Substitutions in a minibinder for an EF-Tu C-terminal domain protein

A tyrosine on a β-strand, with several methionines nearby, marks a site on the translation elongation factor EFTu/EF1A C-terminal domain-containing protein from Paenibacillus. This protein was the target for a 93-residue minibinder.

Target sequence: MLEILAEINLLEETDGGMKRDGCSGMMPSFRVNDELIMCEILAADDQHQVFHRGKTYLVTIHLPYGEIFSDIIVPNYTFELNYGSRTVGKGTVINITQSKEKPK

Starting binder: GFTLREINRLWVAFQEENEDFWTDERPSGSSPRANAEAFDAMIAIIEGDEGAEARLLEALREVRNREEFVEMALDFFREELGEDAAEAIARVL

Structure prediction before any mutation:
Amino acid sequence: MLEILAEINLLEETDGGMKRDGCSGMMPSFRVNDELIMCEILAADDQHQVFHRGKTYLVTIHLPYGEIFSDIIVPNYTFELNYGSRTVGKGTVINITQSKEKPK
Amino acid sequence: GFTLREINRLWVAFQEENEDFWTDERPSGSSPRANAEAFDAMIAIIEGDEGAEARLLEALREVRNREEFVEMALDFFREELGEDAAEAIARVL
Repeated sequence: MLEILAEINLLEETDGGMKRDGCSGMMPSFRVNDELIMCEILAADDQHQVFHRGKTYLVTIHLPYGEIFSDIIVPNYTFELNYGSRTVGKGTVINITQSKEKPK
Repeated sequence: GFTLREINRLWVAFQEENEDFWTDERPSGSSPRANAEAFDAMIAIIEGDEGAEARLLEALREVRNREEFVEMALDFFREELGEDAAEAIARVL
């Protein structure tokens, strides 16, 4: 498991983004190089936070299976958020807040 | 068992087939976390983890449209991993 502090910006619908705003607890895929991995995006202090498209939010991202990319997912790494092949957002890693090997 | 890369690939493919469970407005009670926990438990069941059966049943209590979700998930795992994988999950249910 990898946990990061990041800034994210969801794309406007006119730029290919979602039809609605996002929210805390959303689970798009996190792009790392040419791979997509599971993630959960959480607002730090409001489990009901709406993520309006076109605005930047400070978030915690949980990556349950992200530790295999811990050498790539480092501060200042820029990433896309996807639903499948559709890019719905982008972000930048600020810091790594937790890194644990997830037992299988 | 599955590698972490294989689990991530399956997750992405699962999401793509059922985008409405993951991306759009959740009118009440549904959460992507419950769907994800059910998915993780199903993977663990296929890998032979006996503790995952209780996790699957608990996660499914929080899944919106549970019968539709289960049917979709069984079809998905059957297509991706074969009949034996789908049967392993179905036996828990």

That tyrosine is target Y83. The binder's first helix ran from target Y65, across the strand carrying L36 to M38, toward Y83. Its second helix met Y83 too, and its third lay against target M27. All structures and binding effects here came from computation, not experiment. Each variant altered the working design, meaning the best binder so far, and substitutions were carried forward only where stated.

The first variant, R5→Y, replaced a first-helix arginine that formed a salt bridge with target E35 and rested on F69. The modelled interface deteriorated, and the binder could not be placed reliably. Losing the positive charge near E35 was a plausible cause.

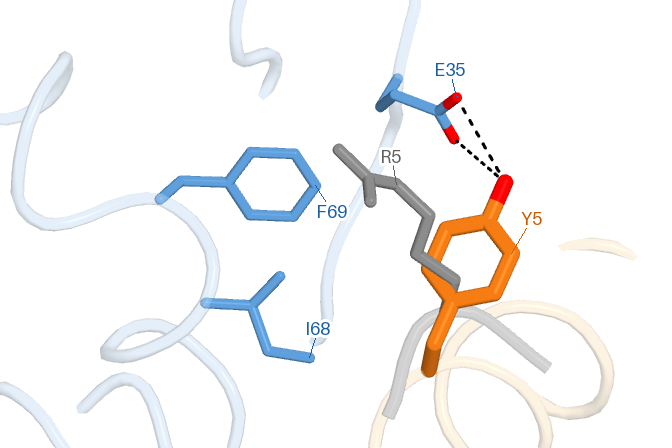
R5→Y beside target E35, I68 and F69, with the old side chain gray, the new one orange and target residues blue. These views use one predicted model apiece and draw its polar contacts as dashes; the text goes by what most predictions agree on, which may be fewer bonds.

E19→I/W22→F/T23→V/P32→Q changed three second-helix residues, which paired with target R86 (E19) or contacted Y83 (W22 and T23), and a third-helix proline on target M27. The set was predicted to be neutral. All three new second-helix residues lay against Y83, and Q32 stayed on M27. Nonpolar contact may have offset the lost salt bridge and backbone hydrogen bond.

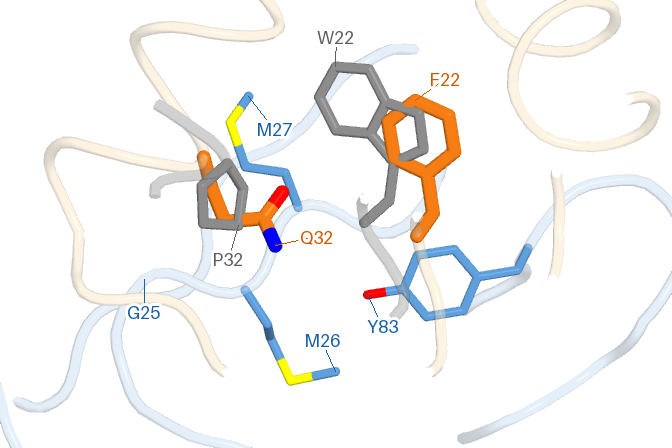
P32→Q and W22→F with target G25, M26, M27 and Y83.

V12→F enlarged a first-helix valine that sat on target L36. By the model, this variant was less likely to bind. No dependable pose emerged, but the ring may have been too bulky to fit against the strand.

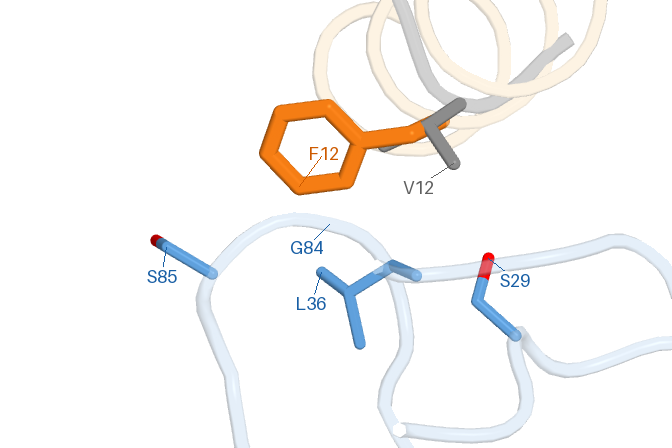
V12→F with target S29, L36, G84 and S85.

Next came N8→Y/T23→I/F39→V/D40→E. In the first helix, N8 hydrogen-bonded to the backbone of target M38 and touched I37 and Y65. T23 met target Y83, while in the third helix F39 grazed M38 and D40 hydrogen-bonded to Y65. The combination was predicted to be damaging, and its placement was uncertain. Losing the asparagine's backbone bond was one possible cause.

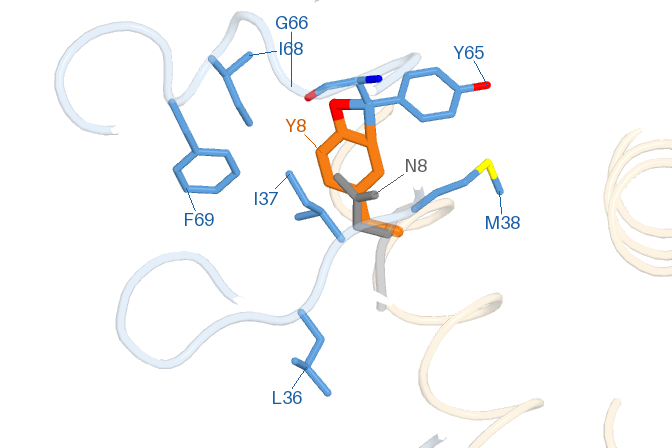
N8→Y with target L36, I37, M38 and Y65.

W11→V/E25→L removed a first-helix tryptophan lying on target M27 and M38, along with a second-helix glutamate that brushed target R20. The modelled interface worsened, leaving no trustworthy pose. Valine probably covered the methionines poorly, although neither substitution was tested alone.

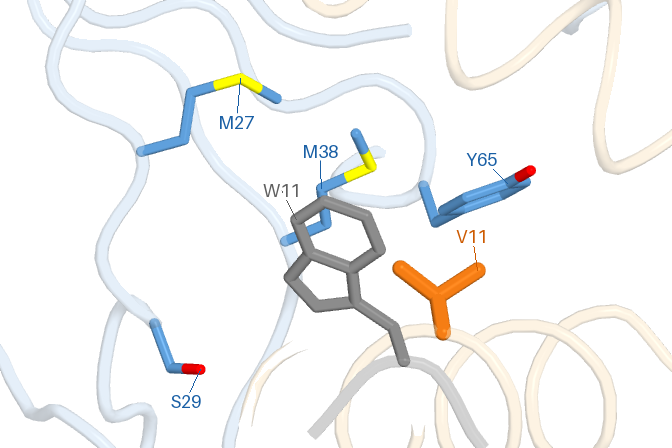
W11→V with target M27, S29, M38 and Y65.

F2→Q altered a loop residue whose backbone hydrogen-bonded to target K104. It was predicted to be tolerated. Glutamine made no lasting contact, and contacts elsewhere were both gained and lost, suggesting that little depended on this position.

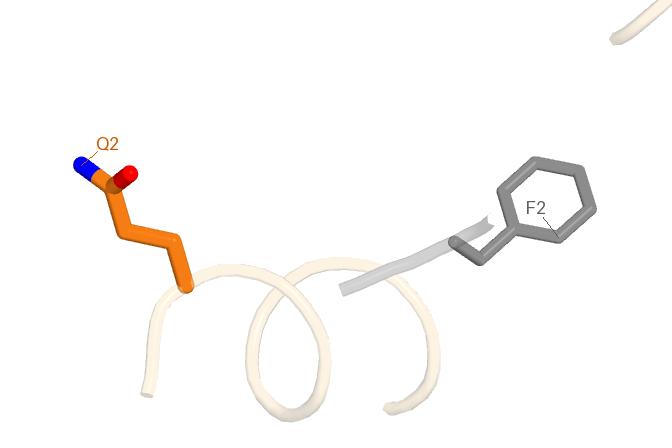
F2→Q, with the old binder laid onto the new pose and no target residue near enough to draw.

V12→Y put tyrosine in place of the valine on target L36. The prediction was deleterious, with no reliable placement. Both aromatic rings tried here had fared poorly, pointing to limited room.

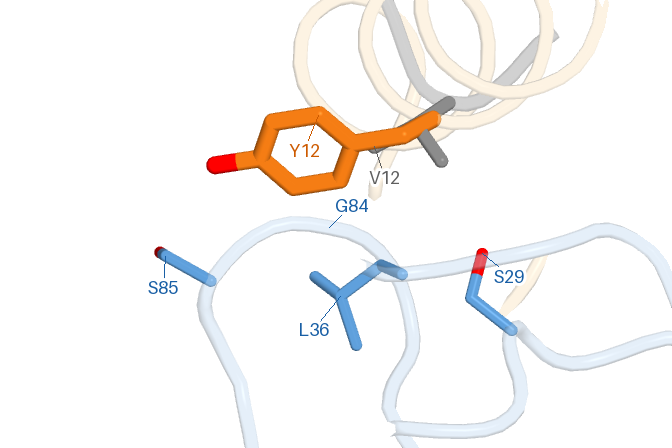
V12→Y with target S29, L36, G84 and S85.

W11→Y/Q15→W changed the tryptophan on target M27 and M38, plus a first-helix glutamine that touched target Y83 and hydrogen-bonded to S29 and the M27 backbone. The model made this pair less likely to bind. Y11 retained only M38. W15 lay on M27 and kept the backbone bond, but gave up S29 and Y83. Those losses, with others elsewhere, may have outweighed new contacts to target L36 and I37.

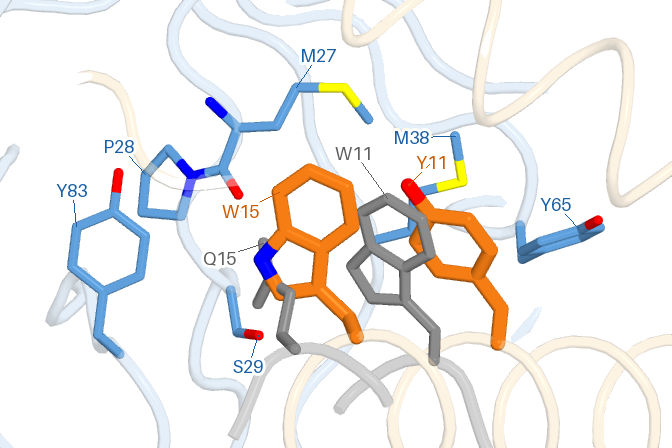
Q15→W and W11→Y with target M27, S29, M38, Y65 and Y83.

In T23→I/R26→K/D40→K/E47→M, the threonine had touched target Y83, and loop residue R26 had no steady partner. On the third helix, D40 had engaged target Y65 and K102, and E47 had paired with K104. The modelled interface was about as good as before. I23 added target M18, while the other new residues made no stable contact. Either the two salt bridges mattered little, or the added packing compensated.

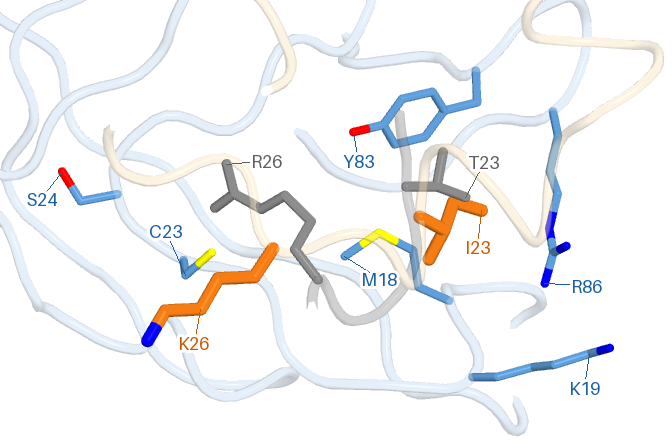
T23→I and R26→K with target M18, K19, C23 and Y83.

T3→S/R5→Q/Q15→M/T23→E replaced a free loop threonine, the arginine paired with target E35, the glutamine bonded to target M27 and S29, and the threonine on Y83. Together they were predicted to be deleterious. No convincing pose resulted, though glutamine lacks arginine's charge and methionine cannot reproduce an amide's hydrogen bonds.

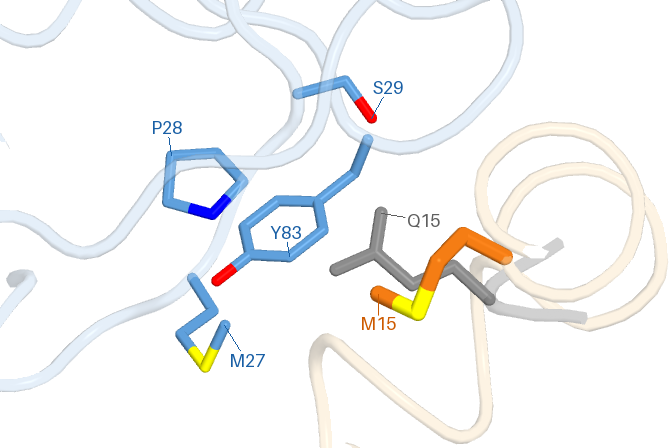
Q15→M with target M27, P28, S29 and Y83.

N8→V changed only the asparagine bonded to the backbone of target M38. The modelled interface deteriorated sharply, and the binder had no settled position. Exposed backbone groups on a strand need polar partners when buried, and valine's inability to supply one was the likely problem.

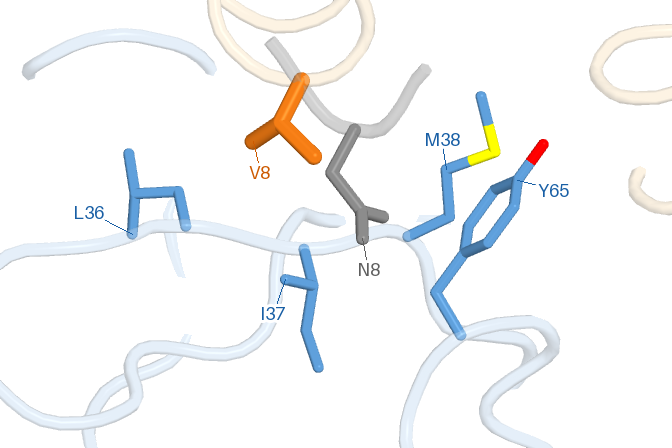
N8→V with target L36, I37, M38 and Y65.

N8→I/E16→P/E19→K/R33→L replaced that asparagine, a first-helix glutamate contacting target G84 and S85, and the salt-bridge partners of target R86 and E40. This variant was far less likely to bind, by the model, and could not be positioned with confidence. Another nonpolar residue at position 8 might have been enough, but a proline in a helix and the lost charge pairs could also have contributed.

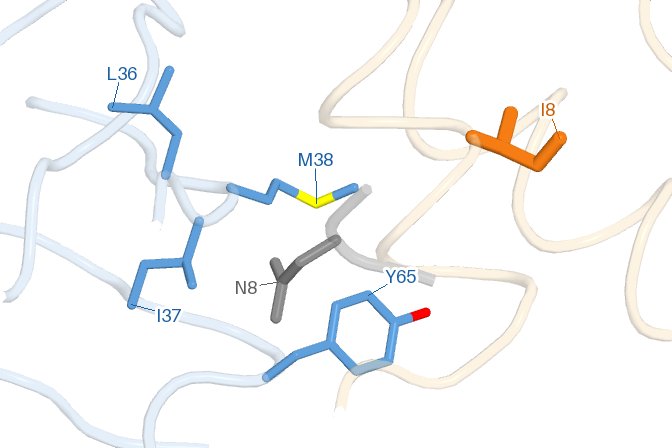
N8→I, laid onto the earlier design's pose, with target L36, I37, M38 and Y65.

P32→N exchanged the third-helix proline resting on target M27. The modelled interface improved, and this became the working design. Asparagine kept the M27 contact and added a hydrogen bond to the backbone of target G25, probably the source of the gain. Glutamine, tried here earlier in a group, had made no such bond.

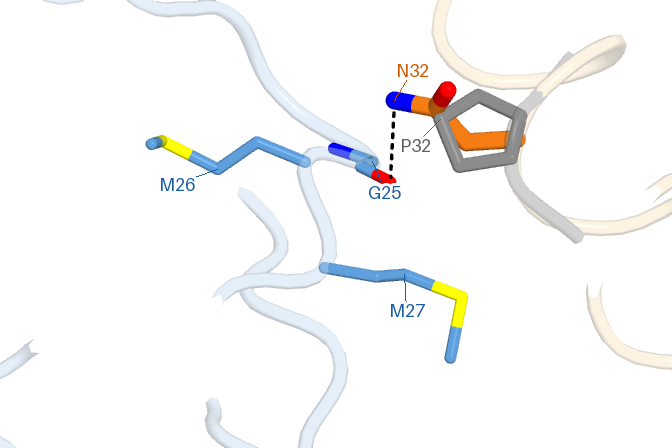
P32→N with target G25, M26 and M27.

On that background came E19→I/A36→W/D40→E/R64→E. E19 now lay against target Y83, third-helix A36 touched M27, D40 hydrogen-bonded to Y65, and loop residue R64 had no steady contact. The set was predicted to be strongly advantageous, and all four substitutions were kept. I19 packed against target Y83 and R86, W36 spanned M27 and M38, and neither new glutamate held a target contact. Binder N8 also gained a bond to the backbone of target L36.

Fuller coverage of nonpolar surface was a reasonable explanation. Still, no substitution was isolated, and E19→I had already appeared in a neutral set.

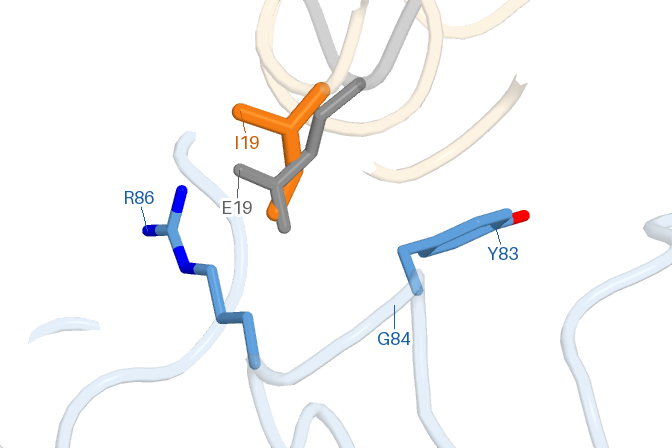
E19→I with target Y83, G84 and R86.

L4→V/N32→G/R33→Y/E40→K altered a first-helix leucine on target Y65 and K102, and the asparagine that now touched target M26 and bonded to the M27 backbone. It also replaced the third-helix arginine paired with target E40, and the binder's own unengaged E40. The modelled interface deteriorated greatly. V4 kept only Y65, G32 made a backbone bond to target G25, Y33 lay on target M27 and E40, and K40 skimmed Y65. The lost salt bridge and reduced packing were both plausible causes.

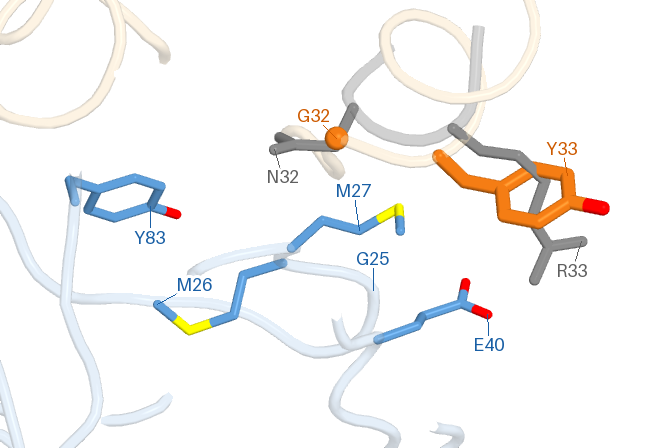
N32→G and R33→Y with target G25, M26, M27, E40 and Y83.

L4→W/R26→M replaced the same leucine on target Y65 and K102, and the loop arginine, which only grazed target R20. Predicted to be beneficial, the pair entered the working design. W4 reached target Y65, I68 and F69, while binder M26 settled against target M18, C23 and M26. Each appeared to cover a nonpolar patch, so either or both could have helped.

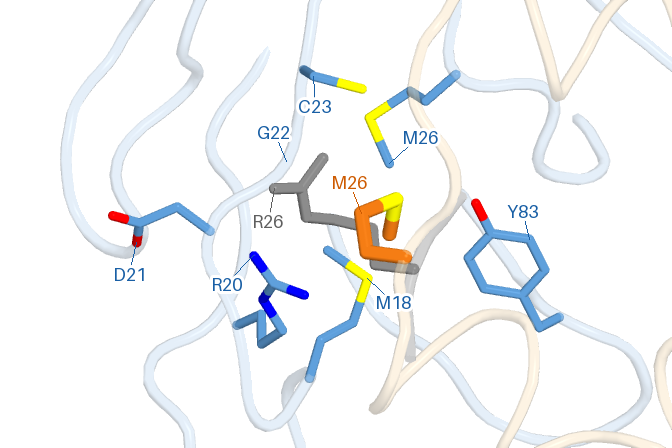
R26→M with target M18, R20, C23 and M26.

R5→K swapped the arginine paired with target E35 for another positive residue. The change was predicted to be neutral and was not kept. Lysine made only faint contact with E35. Set beside the tyrosine result, this suggested that nearby positive charge mattered more than an exact salt bridge.

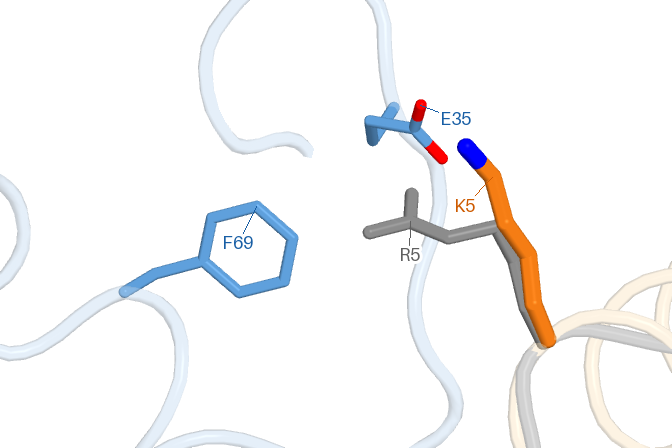
R5→K with target E35 and F69.

The best design overall carried L4→W/E19→I/R26→M/P32→N/A36→W/D40→E/R64→E. Its interface was confidently predicted, and by the model it was far more likely to bind than the starting design.

Final binder: GFTWREINRLWVAFQEENIDFWTDEMPSGSSNRANWEAFEAMIAIIEGDEGAEARLLEALREVENREEFVEMALDFFREELGEDAAEAIARVL

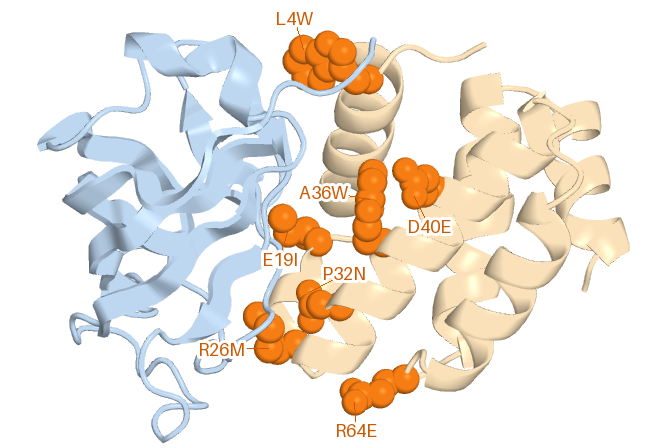
The final complex, with the target pale blue, the binder pale orange and side chains that differ from the start shown as orange spheres.

The predictions favor a binder that meets this target's exposed backbone with amide side chains. The clearest cases are binder N8 against the L36 to M38 strand and N32 against the G25 to M27 loop, with less direct support for Q15 at M27. They also favor positive charge at binder position 5 near target E35, and possibly at position 33 near target E40.

Around those polar contacts, the predictions favor broad nonpolar coverage, though the evidence came from grouped substitutions. Binder W11 and W36 cover target M38 and M27, W4 covers Y65, I68 and F69, I19 and W22 lie on Y83, and binder M26 meets the patch around target M18 and C23. The changes to avoid are nonpolar residues at position 8, aromatic rings in place of the compact V12, loss of charge at position 5 and, less certainly, a smaller side chain at position 11.